# Side-chain swaps in a minibinder against ribosomal protein bS6

The target is the bacterial small ribosomal subunit protein bS6.

Target sequence: MNTYELTLLFPDGKDAKEKTRVVKMIEDFVKKHKGSLLKTESWGTKNLAYPIKKQVTAEYEHFVLSLESTDQPELERFLSLDEYLLRYLVVRV

Starting binder sequence: SMSDLEIQEFMAPRAARALREGDRKKLRQALEILAAVAGDPNDPDPKFQEIRRQIEEAQRALQ

Modelled complex:
């Protein structure tokens, strides 16, 4: 079991159902792989220095979770394929 | 919620770690998040200036 930090940028207020879908995918993935979602934290809505996918503001969400190192690459792959996210970063703590 | 500076203070060490580890994908992702933070580039706060220096050094390493 390793601890991972996820930093996610979502379009601000564009589609609440899509944000919920991505968050639920993370929760379901962690549960399926016997991990734990240790912390969730909103960093708030922030202005962007540059437009990303035509968005000038973003919602920053931060997660701390535990997963086996063999399971983490699949989660990151799901994030990389998601069409709603503006940016993501996964780091091992 | 976090301020722009607090986000930069959180993200900059992670970019620096990716640089030290030679993980170019993580470095690019961290720098893209840092670059997206609007911030005030003229803010005289020493912490902000050090973060800007670290970002610039890391961007040169990606070239």

All structures and effects described here are computed predictions, and no binding has been measured.

## Helix 2 and the binder's loops

The first design carries E32V+A38Y. Binder E32 forms a salt bridge with target R87, and A38 rests against target N47. The pair likely makes a much looser binder than the start, which remains the working design. V32 still touches R87, while Y38 only grazes target A49. Losing the charge pair may explain the drop.

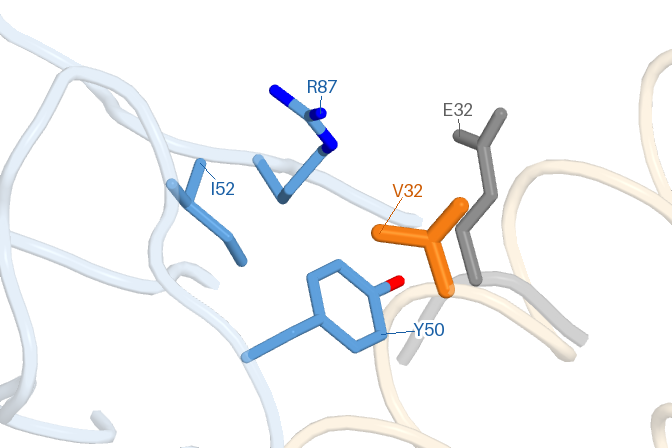
E32V near target Y50, I52 and R87, with the old side chain gray, the new one orange and target residues blue. Throughout, dashed lines are the polar contacts of just the one model drawn; some don't hold up in repeat predictions, and the text doesn't count them.

M2Y+E32Y replaces the same glutamate along with M2, which lies against target W43 and hydrogen-bonds through its backbone to W43 and K46. Predicted binding deteriorates sharply. Y2 keeps those contacts and adds a hydrogen bond to target E41, while Y32 touches R87 without pairing charges. The missing salt bridge is again a plausible cause, though neither design isolates it.

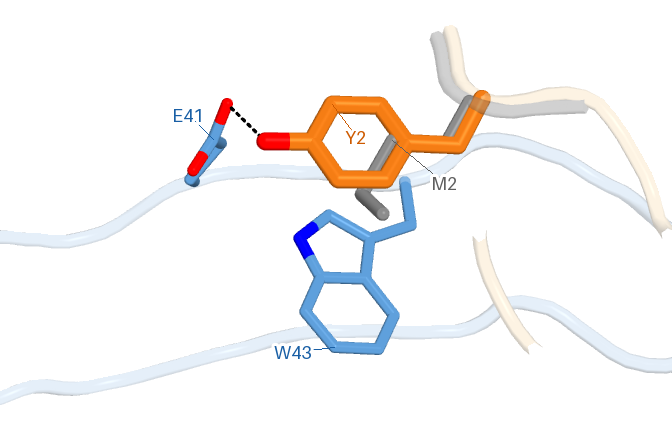
M2Y beside target E41 and W43.

In K26E+A36Q, the original lysine pairs with target E76 and hydrogen-bonds to the target's V90 backbone, and A36 shares a backbone hydrogen bond with target A49. After these swaps, modelled affinity is much lower. Q36 reaches target L48, Y50 and I52, but E26 loses the lysine's polar links and may be repelled by E76.

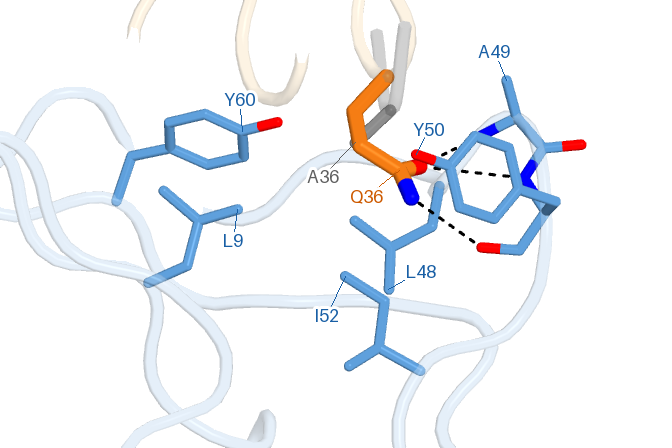
A36Q among target L48, A49, Y50 and I52.

## Helix 1 along target W43 and K46

S3T+F10A changes a serine that skims target K46 and a phenylalanine seated against target W43 and H62. This variant is predicted to lose affinity. T3 behaves like the serine, whereas A10 reaches only W43, suggesting that a methyl group fills this site less well than a ring.

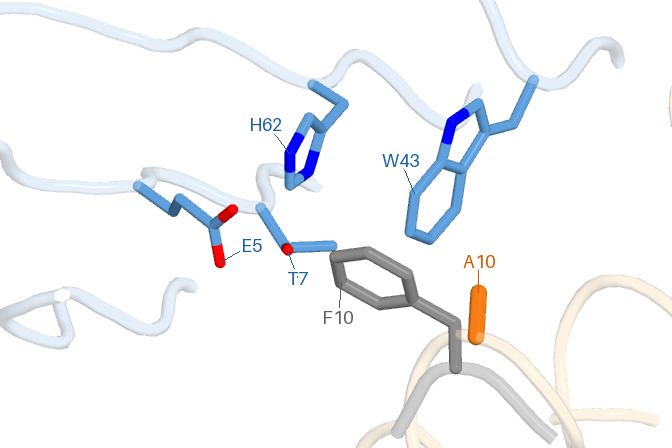
F10A with target E5, T7, W43 and H62.

D4E+K25I alters the salt bridges from binder D4 to target K46 and from binder K25 to target E76. The pair is neutral for computed binding and is not kept. E4 touches K46 without a bridge, and I25 has no stable target contact, so these charge pairs appear dispensable.

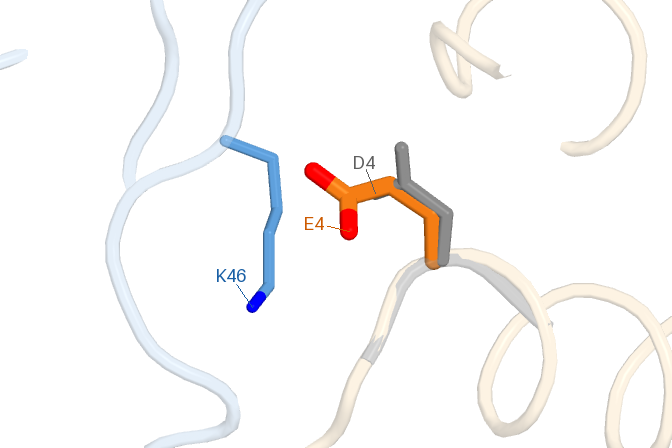
D4E next to target K46.

## The end of helix 2

A36P+A58L replaces the alanine bonded to the target's A49 backbone and a helix 3 alanine outside the interface. It likely makes a tighter binder and becomes the working design. P36 keeps the hydrogen bond and nestles against target L48 and Y50, while binder I33 gains contact with target Y60. Since L58 stays off the target, the proline ring's fit against this nonpolar loop is a plausible, though unisolated, explanation.

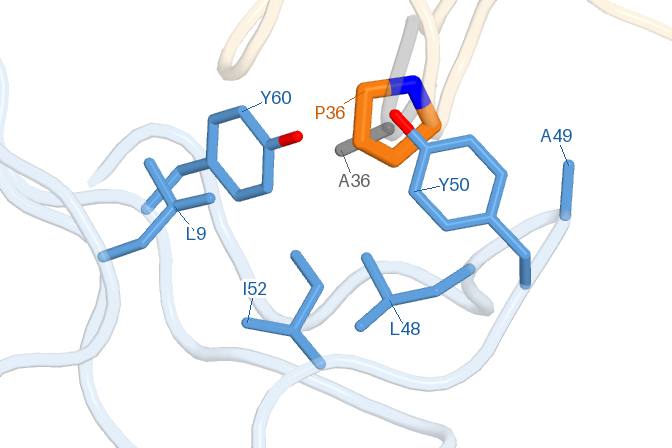
A36P among target L48, A49, Y50 and Y60.

V37L+F48A lengthens a valine that touches target K46 and Y60, and trims a helix 3 residue with no lasting target contact. Predicted binding improves, and both swaps carry forward. L37 has the same partners, and A48 has none. Leucine may cover the tyrosine ring and lysine stem more fully, but the contacts do not settle the cause.

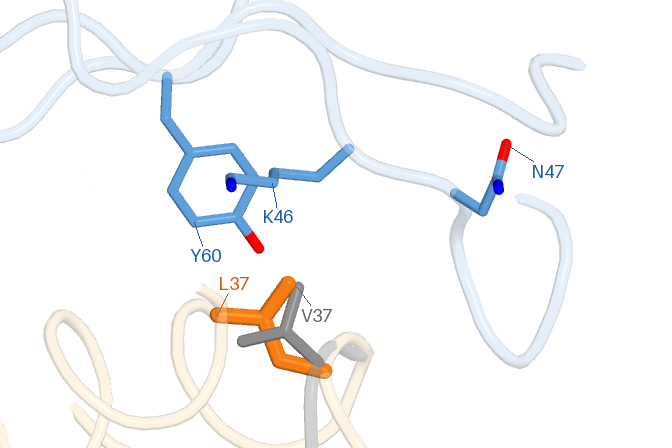
V37L with target K46, N47 and Y60.

In A12I+A38L, binder A12 has no stable partner and A38 only brushes target A49. After the swaps, expected affinity is higher, and both join the working design. The new side chains engage the target no more than the old ones. Binder Q29 now leans on target Y88, but the gain has no clear explanation.

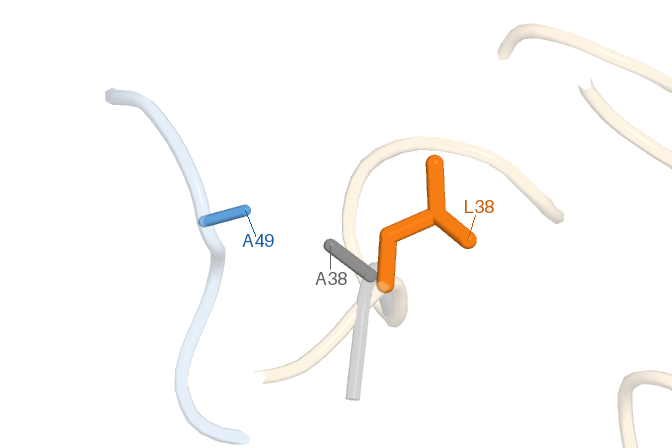
A38L beside target A49.

## Helix 1 and the contact with target Y88

L5D+Q29M changes L5, which is off the interface, and Q29, which touches and hydrogen-bonds to target Y88. The variant keeps about the same predicted affinity and is set aside. M29 lies against Y88 without the hydrogen bond, and binder K26 loses its bridge to target E76, so neither link seems essential.

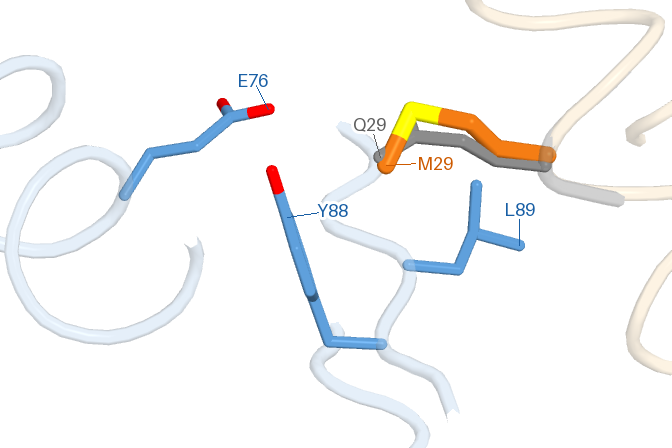
Q29M near target E76, Y88 and L89.

R14K+Q29L replaces that glutamine together with R14, the salt-bridge partner of target E5. The pair is neutral for modelled binding and is not adopted. K14 preserves the bridge and meets target V91, while L29 stays against Y88. Each apparently does enough of its predecessor's job.

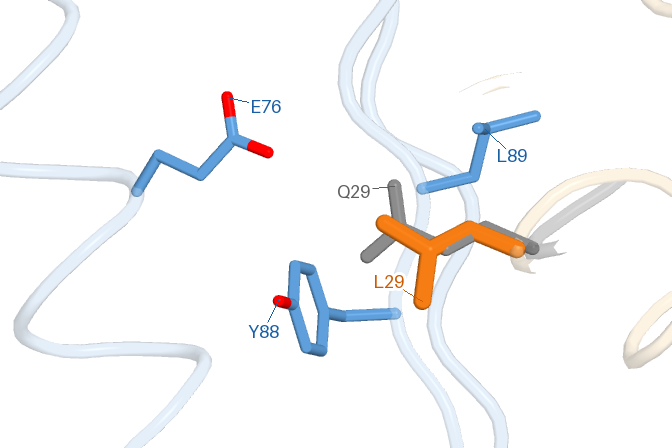
Q29L near target E76, Y88 and L89.

L5Y+Q8M involves helix 1 residues with no persistent target contact. The binder is likely neither tighter nor looser, and the working design stands. The replacements also stay clear of the target, which probably explains the indifference.

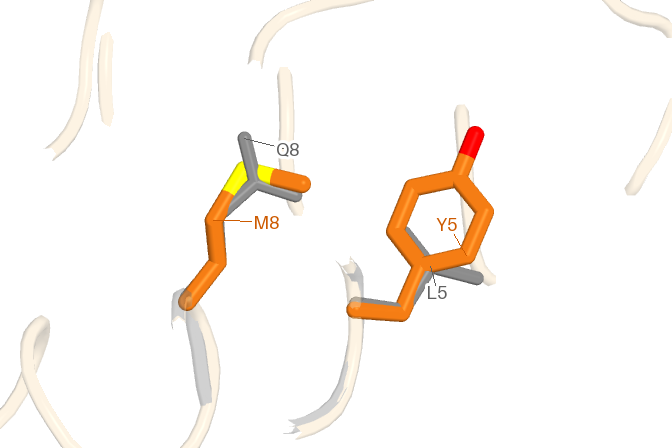
L5Y+Q8M, with no target residue close enough to draw.

## Both helices across the target's strands

In R17D+L37S, binder R17 hydrogen-bonds to the backbone of target R92, close to that residue's like charge, and L37 covers target K46 and Y60. Computed binding deteriorates greatly. Neither new residue holds a target contact, and binder A35 and P36 lose touch with target Y50 and I52, respectively. A small polar serine may leave the end of helix 2 unsupported, although D17 could contribute.

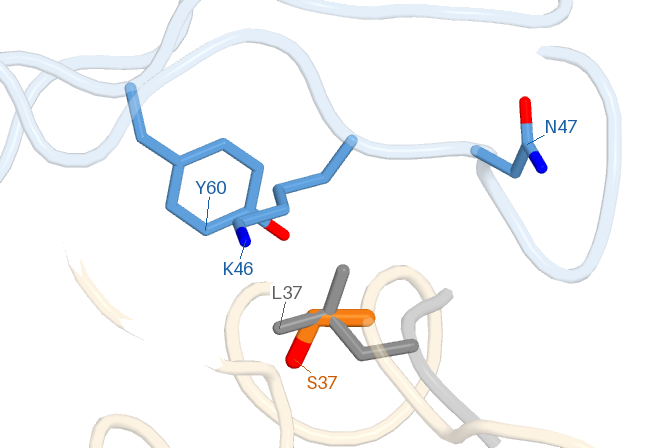
L37S with target K46, N47 and Y60.

K26W+A35Y replaces the lysine that engages target E76, L89 and V90, and an alanine against target Y50. Afterward, predicted affinity is lower. Y35 still meets Y50, but W26 touches only target V91. Binder K25 takes over the E76 bridge, so the cost may lie in the lysine's lost packing and its hydrogen bond to V90.

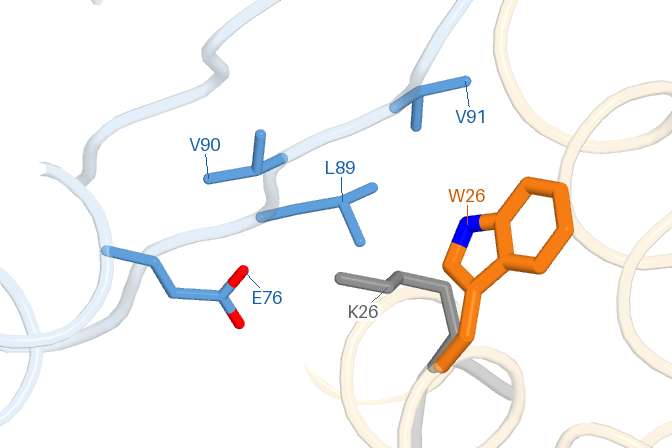
K26W among target E76, L89, V90 and V91.

Q29F+A35L enlarges the residues facing target Y88 and Y50. The variant is expected to keep its affinity and is not carried forward. Both new side chains retain their tyrosine partners, suggesting room for bulk. The bridge from binder K26 to target E76 again disappears without evident cost.

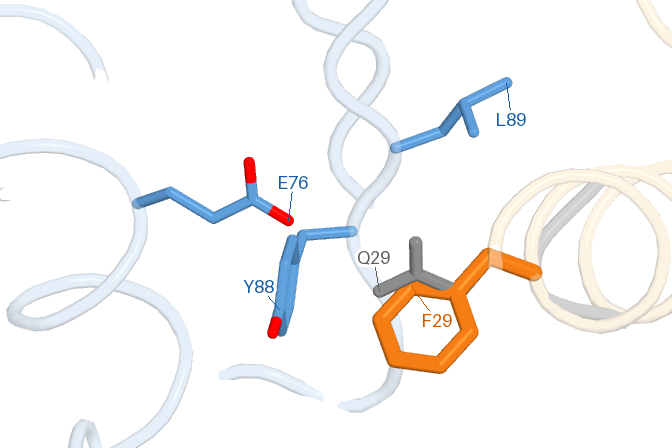
Q29F near target E76, Y88 and L89.

Q29I+I33R changes the neighbor of target Y88 along with I33, which nests among target T7, L9, Y60 and L89. The pair is strongly unfavorable for predicted binding. The binder cannot be placed reliably, so its new contacts are unknown. A long, charged arginine probably suits this largely nonpolar patch poorly, though I29 may share responsibility.

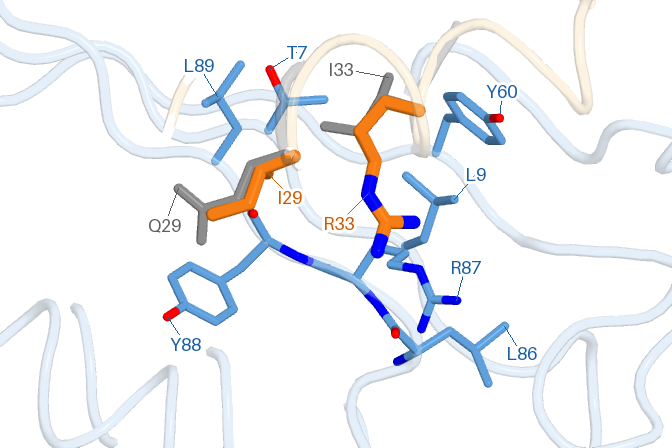
Q29I+I33R laid onto the working design's pose, near target T7, L9, Y60, Y88 and L89.

F10H+A35I alters the ring against target W43 and H62 and the alanine against target Y50. Modelled binding persists essentially unchanged, and the swaps are not kept. H10 touches W43 and hydrogen-bonds to target E5, while I35 stays on Y50. Unlike alanine, histidine offers a ring and a polar link, which may together stand in for phenylalanine.

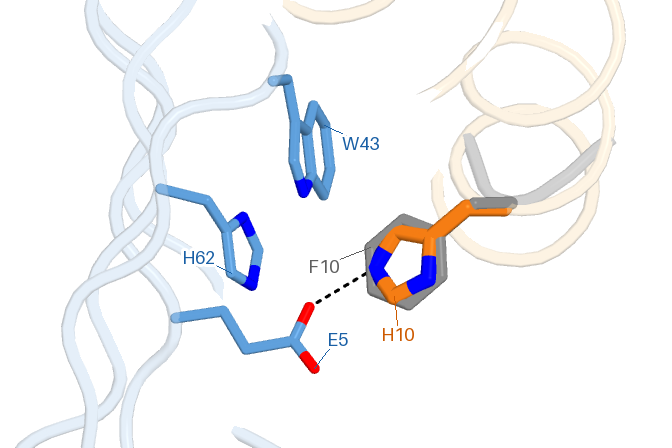
F10H with target E5, W43 and H62.

R14M+Q29W replaces the arginine paired with target E5 and the glutamine bonded to target Y88. After these swaps, computed affinity is far lower, and no trustworthy bound arrangement emerges. Because lysine is tolerated at position 14, losing the positive charge is a reasonable suspect, but tryptophan may also be too large for position 29.

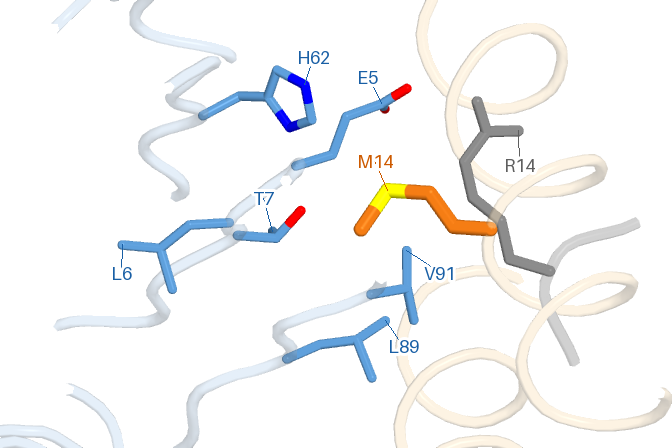
R14M near target E5, T7, H62, L89 and V91.

## The rim at target R92 and Y50

R17W+A35L changes the arginine bonded to the target's R92 backbone and the alanine beside target Y50. The pair is predicted to be neutral for binding and is set aside. L35 keeps the Y50 contact, and W17 has no steady partner. The arginine's bond thus seems expendable, which points toward L37S in the earlier R17D+L37S loss without excluding an effect of aspartate.

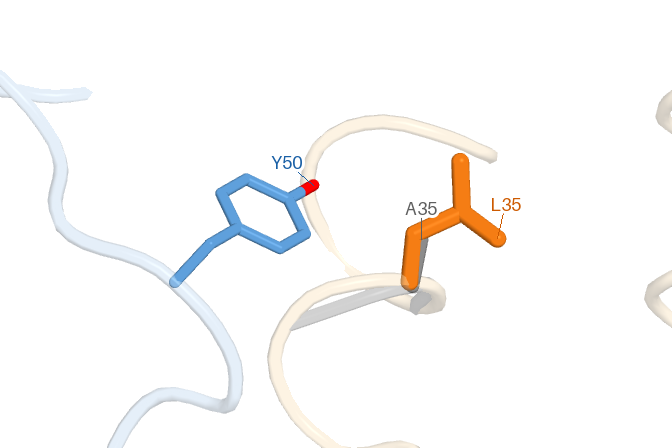
A35L beside target Y50.

L34A+A35I shortens a leucine with no stable target contact and enlarges the alanine on target Y50. It likely leaves the binder neither tighter nor looser, so the working design stays. A34 remains off the target and I35 touches Y50, where extra bulk seems to add little.

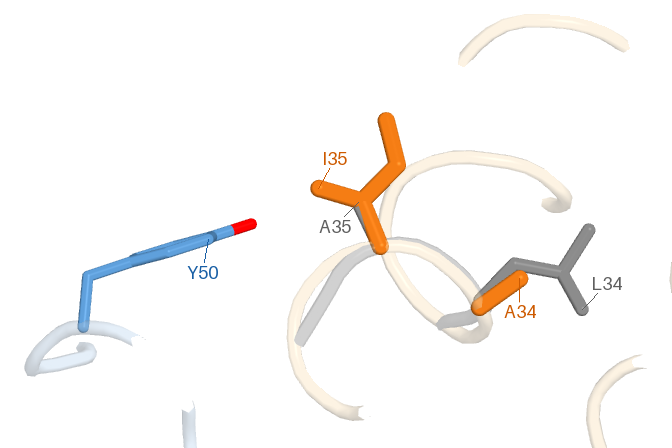
L34A+A35I with target Y50.

## The whole interface

The best design carries A12I+A36P+V37L+A38L+F48A+A58L. It is predicted to bind far better than the start, and its interface is modelled with confidence.

Final binder sequence: SMSDLEIQEFMIPRAARALREGDRKKLRQALEILAPLLGDPNDPDPKAQEIRRQIEELQRALQ

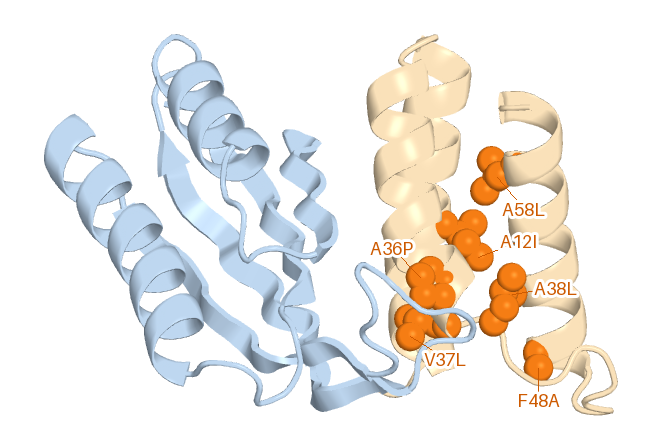
The final complex, with the target pale blue, the binder pale orange and side chains that differ from the start as orange spheres.

The predictions favor a nonpolar face on helix 2: I33 against target T7, L9, Y60 and L89, P36 against target L48, Y50 and I52, and L37 over target K46 and Y60. On helix 1, binder I7, M11 and a ring at position 10 gather around target W43. Around this core, the favored designs keep a positive residue at 14 for target E5, glutamate at 32 for target R87, and lysine at 26 for the target's V90 backbone.

Binder positions 5, 8, 25, 34 and 35 appear permissive, and position 29 accepts methionine, leucine or phenylalanine. The predictions disfavor designs with arginine at 33, serine at 37 or alanine at 10, and those that lose the charge at 14 or 32 or the lysine at 26. Because the swaps come in pairs, each of these single-position preferences remains an inference.